# Design review: a minibinder against a bacterial DUF2185 domain-containing protein

Target sequence: MNDWPFPDPPNVAALTVRQIIHEDEPILLVCRDAEDGSWQFLAGGPFEVADGLLVSLRTLVERDPRLAELADLPPGWQAWRPRPDSPWERELAEPDEDHDDQE

Starting binder sequence: PSRREIALRTVEIIREAGMVIYQFGDEEYIQVGSEEAYNKALDRTEEFMGEEFKNMDLTQRNAFLLNMVEEGMELLKAQ

Structure prediction before any mutation:
Amino acid sequence: MNDWPFPDPPNVAALTVRQIIHEDEPILLVCRDAEDGSWQFLAGGPFEVADGLLVSLRTLVERDPRLAELADLPPGWQAWRPRPDSPWERELAEPDEDHDDQE
Amino acid sequence: PSRREIALRTVEIIREAGMVIYQFGDEEYIQVGSEEAYNKALDRTEEFMGEEFKNMDLTQRNAFLLNMVEEGMELLKAQ
Repeated sequence: MNDWPFPDPPNVAALTVRQIIHEDEPILLVCRDAEDGSWQFLAGGPFEVADGLLVSLRTLVERDPRLAELADLPPGWQAWRPRPDSPWERELAEPDEDHDDQE
Repeated sequence: PSRREIALRTVEIIREAGMVIYQFGDEEYIQVGSEEAYNKALDRTEEFMGEEFKNMDLTQRNAFLLNMVEEGMELLKAQ
């Protein structure tokens, strides 16, 4: 029986950071993009583009099964926690309303 | 091109663009080196794959890159 909880297939790519994968830091911030529904799994602090990794969604869920609690997170939302054993706090992701585009 | 050719070519594109492929056990990850490297990889993949890749959205393109890198690295291990 397939009990995969996310609406995305397990082999979709998600963005994460090497600190989570290589340095075993906890996942503290999860974002779901408003436009394409893609997933980002972050340690909650600053990071550089060079720290970014593309990994499968399955890889992340297997490393932290509590990510399944966010399977119904809508596009445009994010979830944050202060520690890996804390409840997720869901919120609308900050909109990109003050972008400086000339379009 | 065959699936084997696509997988091996994708590994080359990723490396030539300046990204790094991490291998931990049975898992492969793509380290994004810079926006320039990532965009170069997308452009080169589109040149190779044509309309099939051009018609993908960004989520599909990222999954394509990751899945093909995983297959390509497994093929290279078998050599």

All structures and binding outcomes here come from computation rather than experiment.

## Gln31→Arg

The likely effect of Gln31→Arg is that binding gets weaker. In the starting design, which is the first parent sequence, Gln31 on binder strand 2 hydrogen-bonds to the backbone of target Ala50 and rests against target Leu53. The mutant cannot be placed reliably on the target, so its contacts are unknown; a longer, charged side chain may fit poorly here.

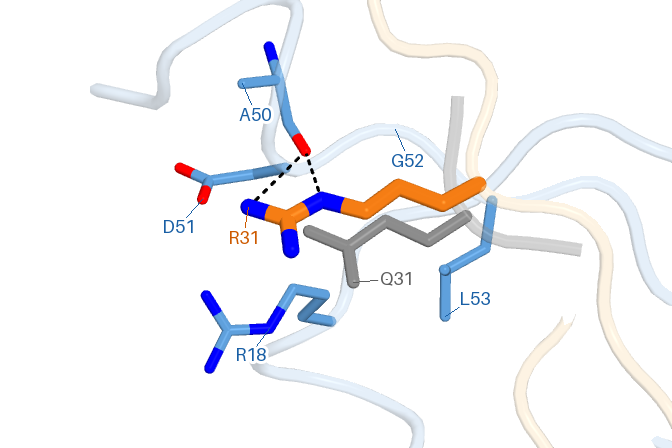
Gln31→Arg near target Ala50, Gly52 and Leu53, with the old side chain gray, the new one orange and target residues blue. Dashes in these pictures mark polar contacts in a single prediction; the text goes by what most predictions agree on, which may be fewer bonds.

## Ile30→Phe

When Ile30→Phe is introduced into the parent sequence, predicted binding is greatly weakened. Binder Ile30, on strand 2, shares a backbone hydrogen bond with target Leu54, as paired strands do. No dependable binding mode emerges for the mutant. Phenylalanine has the same backbone groups, so the shape of the side chain probably matters for holding the strand in place.

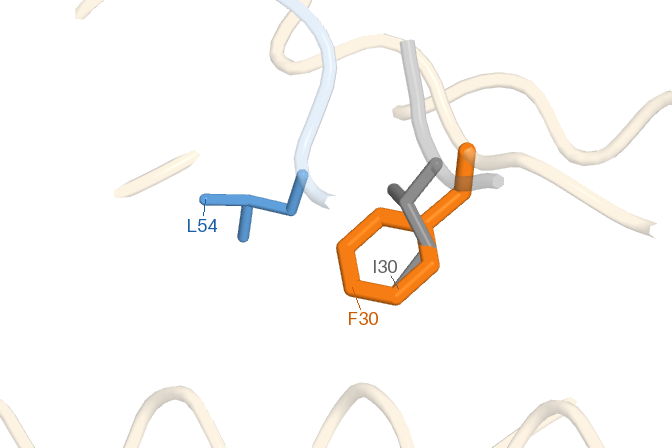
Ile30→Phe beside target Leu54.

## Asn62→Ile

Predicted affinity for the Asn62→Ile mutant goes down sharply. Asn62, on binder helix 4, lies against target Leu54. Isoleucine might seem a natural partner for leucine, but the modelled complex becomes uncertain. Its branched shape or the loss of the polar amide could be responsible.

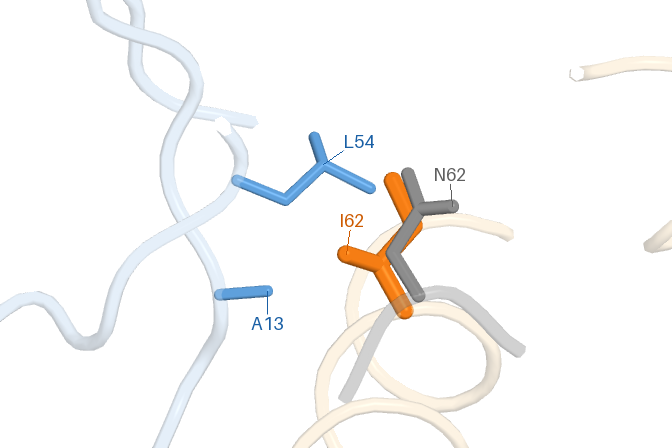
Asn62→Ile with target Ala13 and Leu54.

## Ala63→Glu

Bottom line on Ala63→Glu: poorer predicted binding. Ala63, on binder helix 4, only grazes target Asn11, Val12 and Ala13. The mutant has no trustworthy placement, but a carboxylate would plausibly be costly to bury against this uncharged patch.

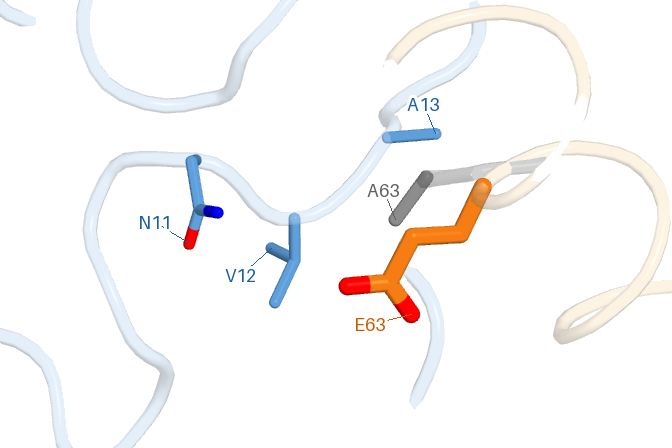
Ala63→Glu facing target Asn11, Val12 and Ala13.

## Ala63→Phe

With Ala63→Phe, the binder is expected to bind the target less avidly. Alanine's light contact with target Asn11, Val12 and Ala13 again gives way to an unresolved complex. Since a neutral ring fares poorly too, size may be a problem it shares with glutamate.

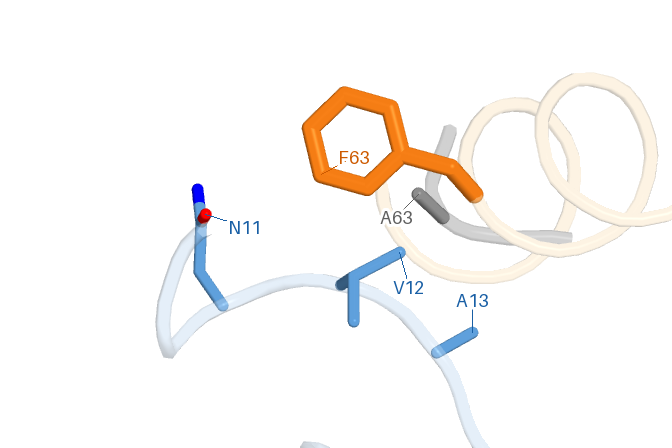
Ala63→Phe facing target Asn11, Val12 and Ala13.

## Leu66→Ser

The likely effect of Leu66→Ser is that binding gets much weaker. Leu66, on binder helix 4, nestles against target Ala13, Leu54, Val55 and Ser56, whereas the mutant finds no convincing docked position. Serine is probably too small and polar to cover this largely hydrophobic surface. The starting design remains the parent sequence.

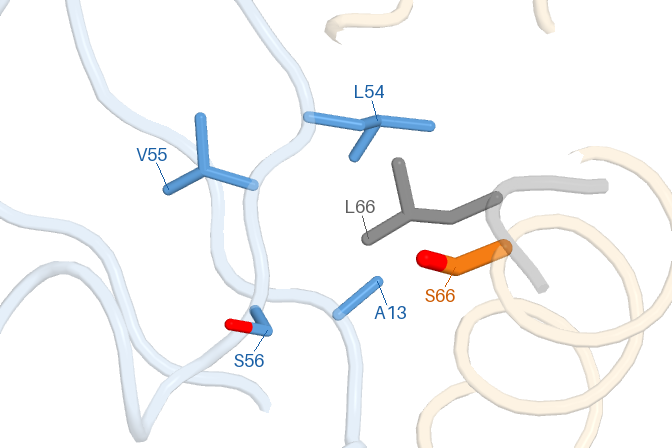
Leu66→Ser with target Ala13, Leu54, Val55 and Ser56.

## Val32→Ile

When Val32→Ile is introduced, predicted binding is greatly improved. In the binder loop after strand 2, both residues touch target Gly52 and form a backbone hydrogen bond with it.

The differences lie elsewhere. Binder Tyr29 gains a hydrogen bond to target His22 and packing against target His22 and Leu53, while leaving target Thr59. Binder Tyr22 loses target Leu53, and binder Phe24 loses target His22. The larger aliphatic side chain may reseat the strand, making the benefit indirect. The edit is carried forward.

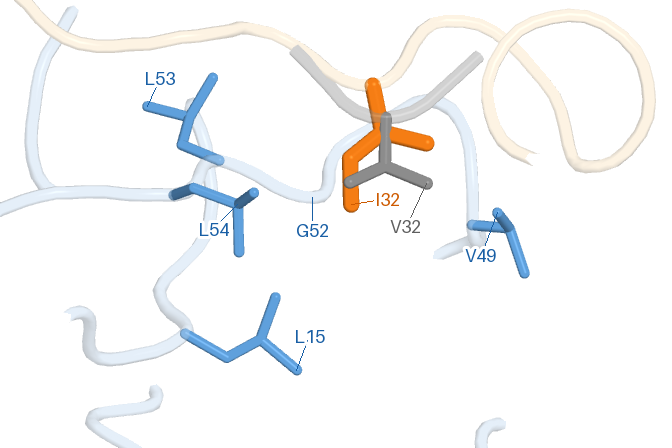
Val32→Ile among target Leu15, Val49, Gly52 and Leu54.

## Leu66→Phe

Predicted affinity for the Leu66→Phe mutant falls steeply. The ring meets the same target residues as leucine, but binder Tyr29 loses its hold on target His22 and Leu53. Binder Tyr22 hydrogen-bonds to that histidine instead, and binder Asp57 and Thr59 approach target Asp36, bringing two acids together. The extra bulk appears to shift the binder. Taken with serine, this suggests a site sized for leucine.

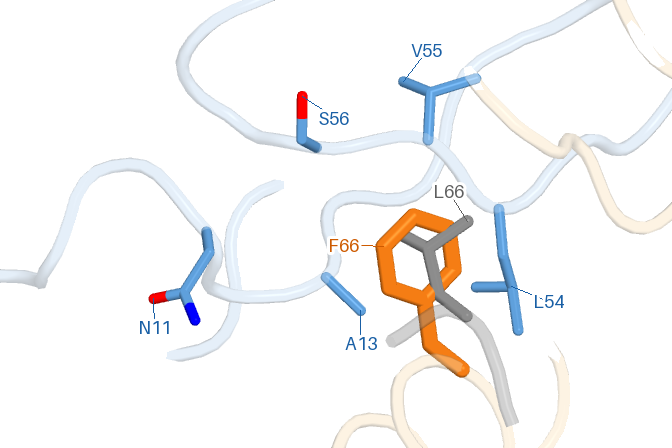
Leu66→Phe against target Ala13, Leu54, Val55 and Ser56.

## Ile30→Ser

Bottom line on Ile30→Ser: much poorer predicted binding. The complex is too uncertain to show whether the backbone bond to target Leu54 survives. Both a small polar residue and a large aromatic one do badly, suggesting that isoleucine's hydrophobic, β-branched shape supports binder strand 2.

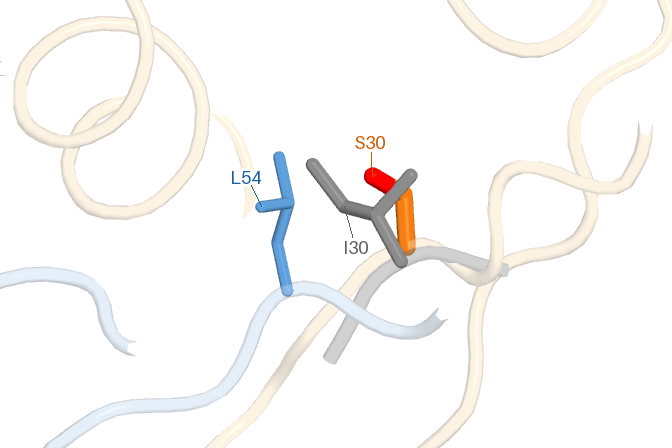
Ile30→Ser laid onto the earlier design's pose, beside target Leu54.

## Tyr29→Trp

With Tyr29→Trp, the binder is predicted to hold the target less tightly. On binder strand 2, tyrosine contacts target Ile21, His22, Leu53 and Val55 and hydrogen-bonds to the histidine. Tryptophan keeps target Ile21 and Val55 and reaches target Thr59, but gives up the rest. The larger ring apparently cannot reproduce tyrosine's combination of packing and polar contact.

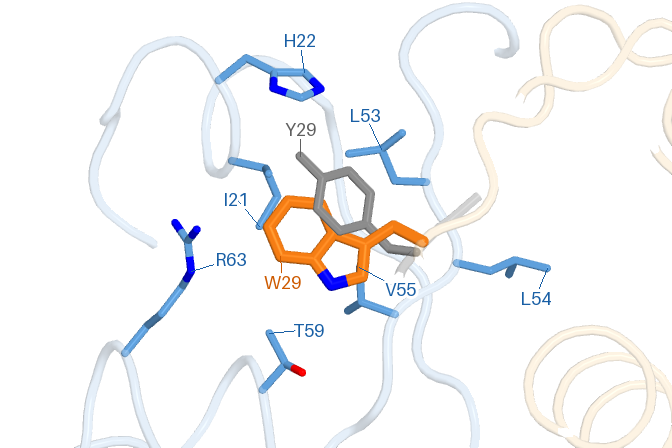
Tyr29→Trp among target Ile21, His22, Leu53, Val55 and Thr59.

## Ala63→Thr

The likely effect of Ala63→Thr is much stronger binding in the modelled complex. Where alanine only brushes target Ala13, threonine packs against target Val12 and hydrogen-bonds to the backbone of target Ala13. It seems compact enough to fit where glutamate and phenylalanine do not, while offering both a methyl and a hydroxyl. The backbone of binder Thr59 also gains a hydrogen bond to target Asp36, although binder Asp57 now sits near that like charge. The edit joins Val32→Ile in the parent sequence.

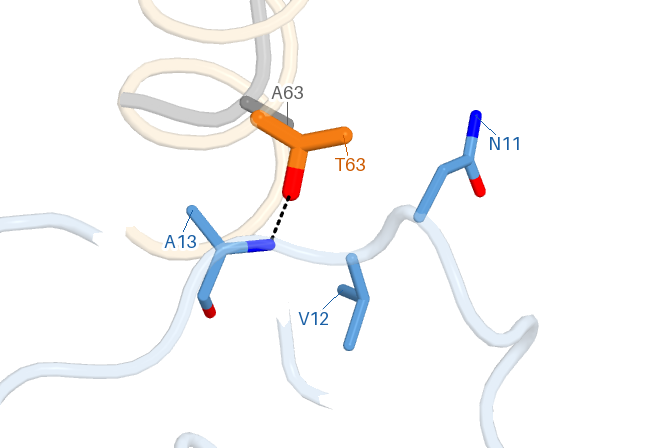
Ala63→Thr next to target Asn11, Val12 and Ala13.

## Glu28→Tyr

When Glu28→Tyr is introduced, computed binding is left essentially unchanged. Neither residue makes lasting contact with the target from this position on binder strand 2. Binder Tyr22 and Tyr29 both lose target His22, and Tyr29 picks up target Thr59; the contacts do not explain why this costs so little. Glu28 stays.

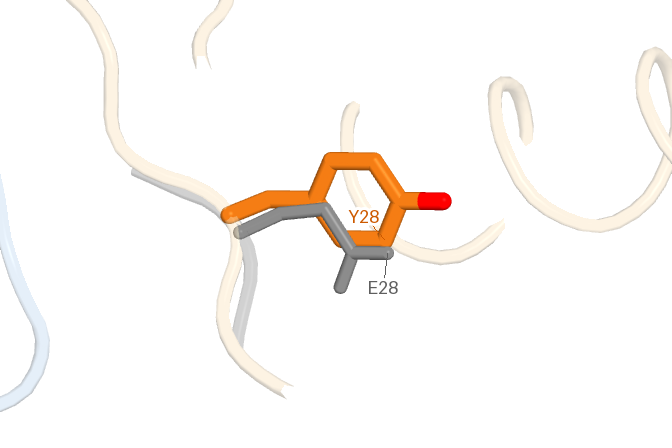
Glu28→Tyr, with no target residue close enough to be drawn.

## Gln31→Gly

Predicted affinity for the Gln31→Gly mutant goes up. Glycine surrenders the hydrogen bond to target Ala50 and only skims target Gly52 and Leu53. In exchange, binder Tyr22 settles against target Leu53, and binder Ile32 reaches target Leu15 and Leu54. Removing the side chain may let these hydrophobic groups close in, which also fits the poor result with arginine. The edit enters the parent sequence.

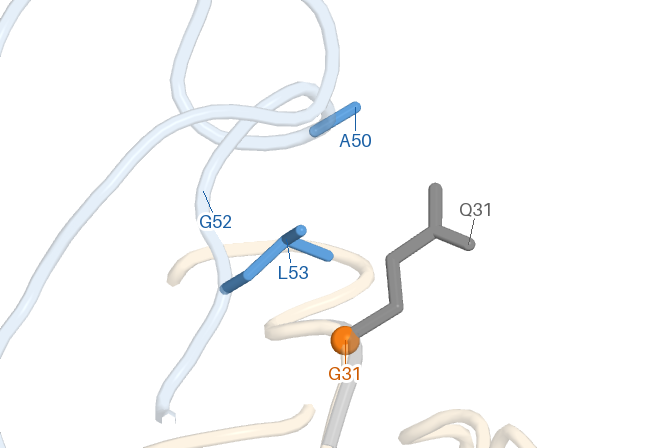
Gln31→Gly near target Ala50, Gly52 and Leu53.

## Thr63→Ala

Bottom line on Thr63→Ala: poorer predicted binding. The reversion removes the packing against target Val12 and the hydrogen bond to target Ala13, leaving only glancing contact. Binder Asp57 withdraws from target Asp36, and binder Thr59 loses its backbone bond to it. Any relief of charge repulsion apparently fails to cover these losses, so Thr63 stays.

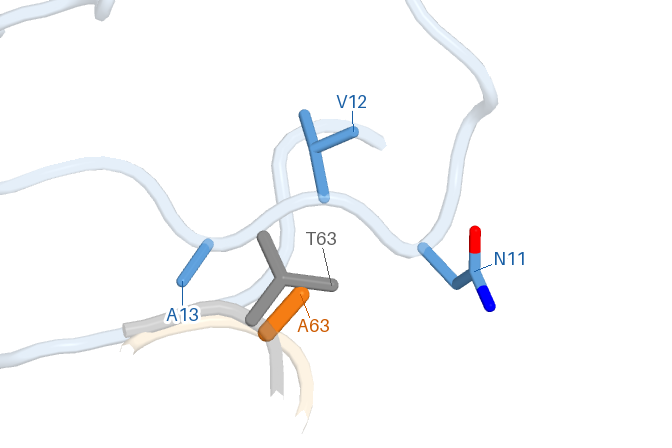
Thr63→Ala next to target Asn11, Val12 and Ala13.

## Asp57→Asn

With Asp57→Asn, the binder is expected to bind much as before. This binder loop residue still touches target Asp36, now without a like charge, while binder Ile32 loses target Leu15. The repulsion may be mild, or its removal may be offset by the lost packing. The edit is not kept.

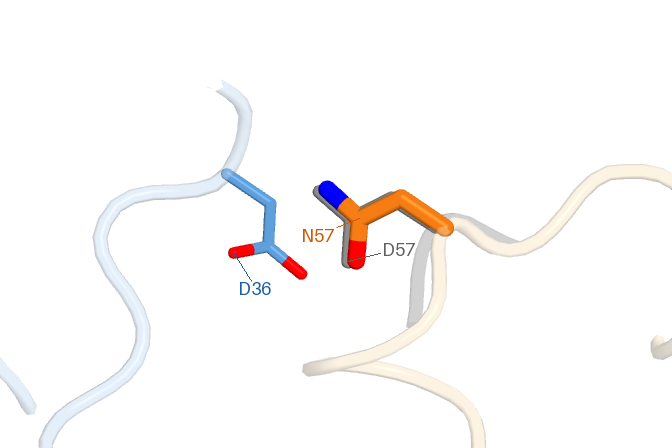
Asp57→Asn beside target Asp36.

## Ile32→Leu

The likely effect of Ile32→Leu is that binding gets neither stronger nor weaker. Leucine keeps the backbone bond to target Gly52 and the packing against target Gly52 and Leu54, trading target Leu15 for Val49. Binder Glu35 also meets target Val49, and the backbone of binder Leu58 hydrogen-bonds to target Asp36. Either isomer seems to suit this hydrophobic patch, and Ile32 is retained.

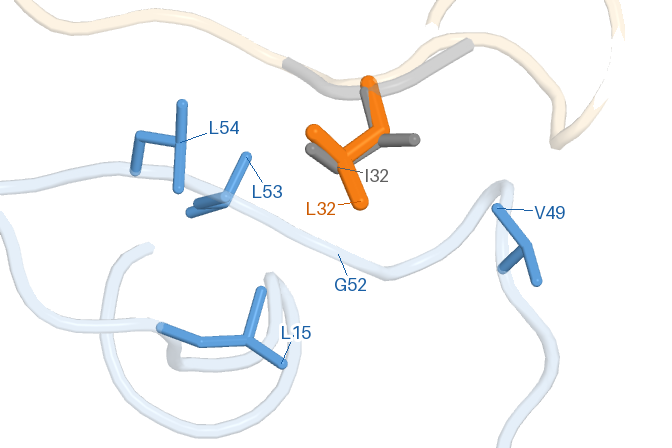
Ile32→Leu among target Leu15, Val49, Gly52 and Leu54.

## Ile32→Arg

When Ile32→Arg is introduced into the parent sequence, predicted binding is weakened. Arginine preserves the backbone bond and the contacts with target Gly52 and Leu54, but loses target Leu15. A new contact between binder Asn67 and target Asn11 does not make up the difference. A charged group is probably a poor match for these nonpolar surroundings.

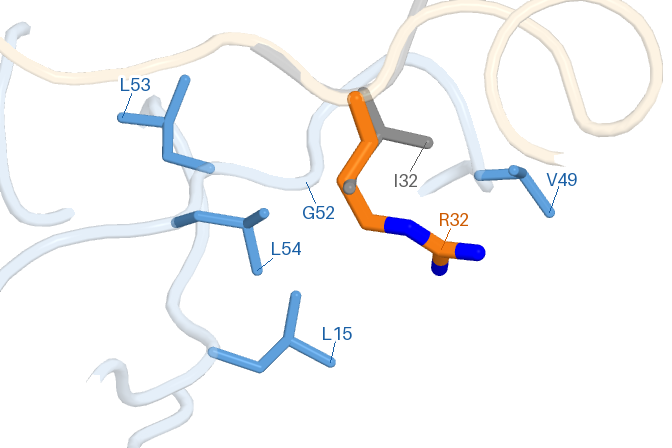
Ile32→Arg among target Leu15, Val49, Gly52 and Leu54.

## Glu35→Ser

Predicted affinity for the Glu35→Ser mutant stays about the same. On binder helix 2, either residue makes only marginal contact with target Val49, consistent with a peripheral position. Binder Ile32 loses target Leu15 at no clear cost. The edit is not adopted.

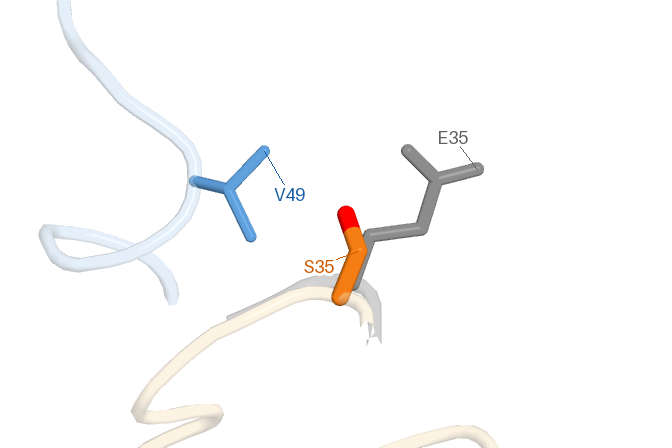
Glu35→Ser near target Val49.

## Tyr22→Phe

Bottom line on Tyr22→Phe: predicted binding is essentially unaffected. From binder strand 1, both rings lie against target His22 and Leu53, so the hydroxyl appears dispensable. The parent sequence keeps Tyr22.

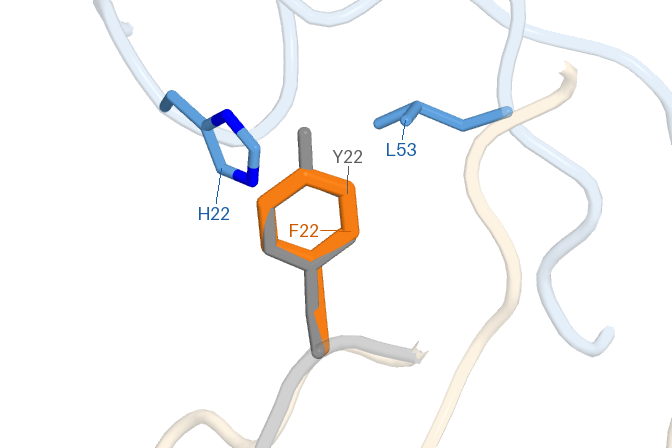
Tyr22→Phe against target His22 and Leu53.

## Gln31→Gly/Val32→Ile/Ala63→Thr

The best design overall carries Gln31→Gly/Val32→Ile/Ala63→Thr. It is predicted to bind far better than the starting design, and its interface is modelled with confidence.

Final binder sequence: PSRREIALRTVEIIREAGMVIYQFGDEEYIGIGSEEAYNKALDRTEEFMGEEFKNMDLTQRNTFLLNMVEEGMELLKAQ

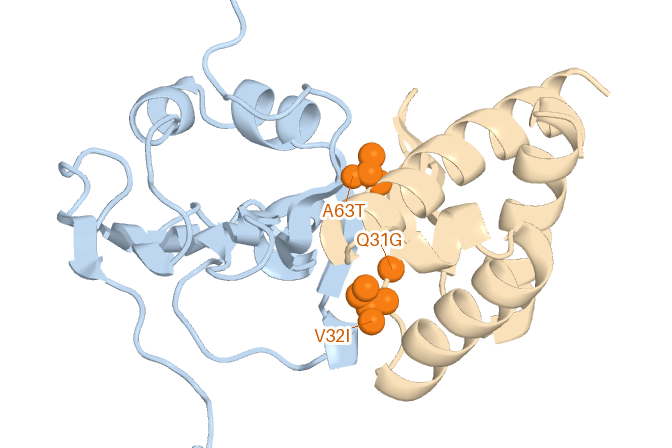
The whole final complex, with the target pale blue, the binder pale orange and side chains that differ from the start as orange spheres.

The predictions favor a binder that pairs its backbone with target Gly52 and Leu54 through positions 32 and 30. Along this stretch they prefer tyrosine at 29, isoleucine at 30, glycine at 31, and isoleucine or leucine at 32. Tyrosine or phenylalanine at binder position 22 serves to cover target His22 and Leu53.

On binder helix 4, they favor Asn62 against target Leu54, the compact hydrogen-bonding Thr63 beside target Val12 and Ala13, and Leu66 over target Ala13 and Leu54 to Ser56. Binder positions 28, 35 and 57 each tolerate the one substitution tried.

The predictions argue against tryptophan at binder position 29, phenylalanine or serine at 30 and 66, arginine at 31 and 32, isoleucine at 62, and glutamate or phenylalanine at 63. Across this interface, they favor a close fit over added bulk.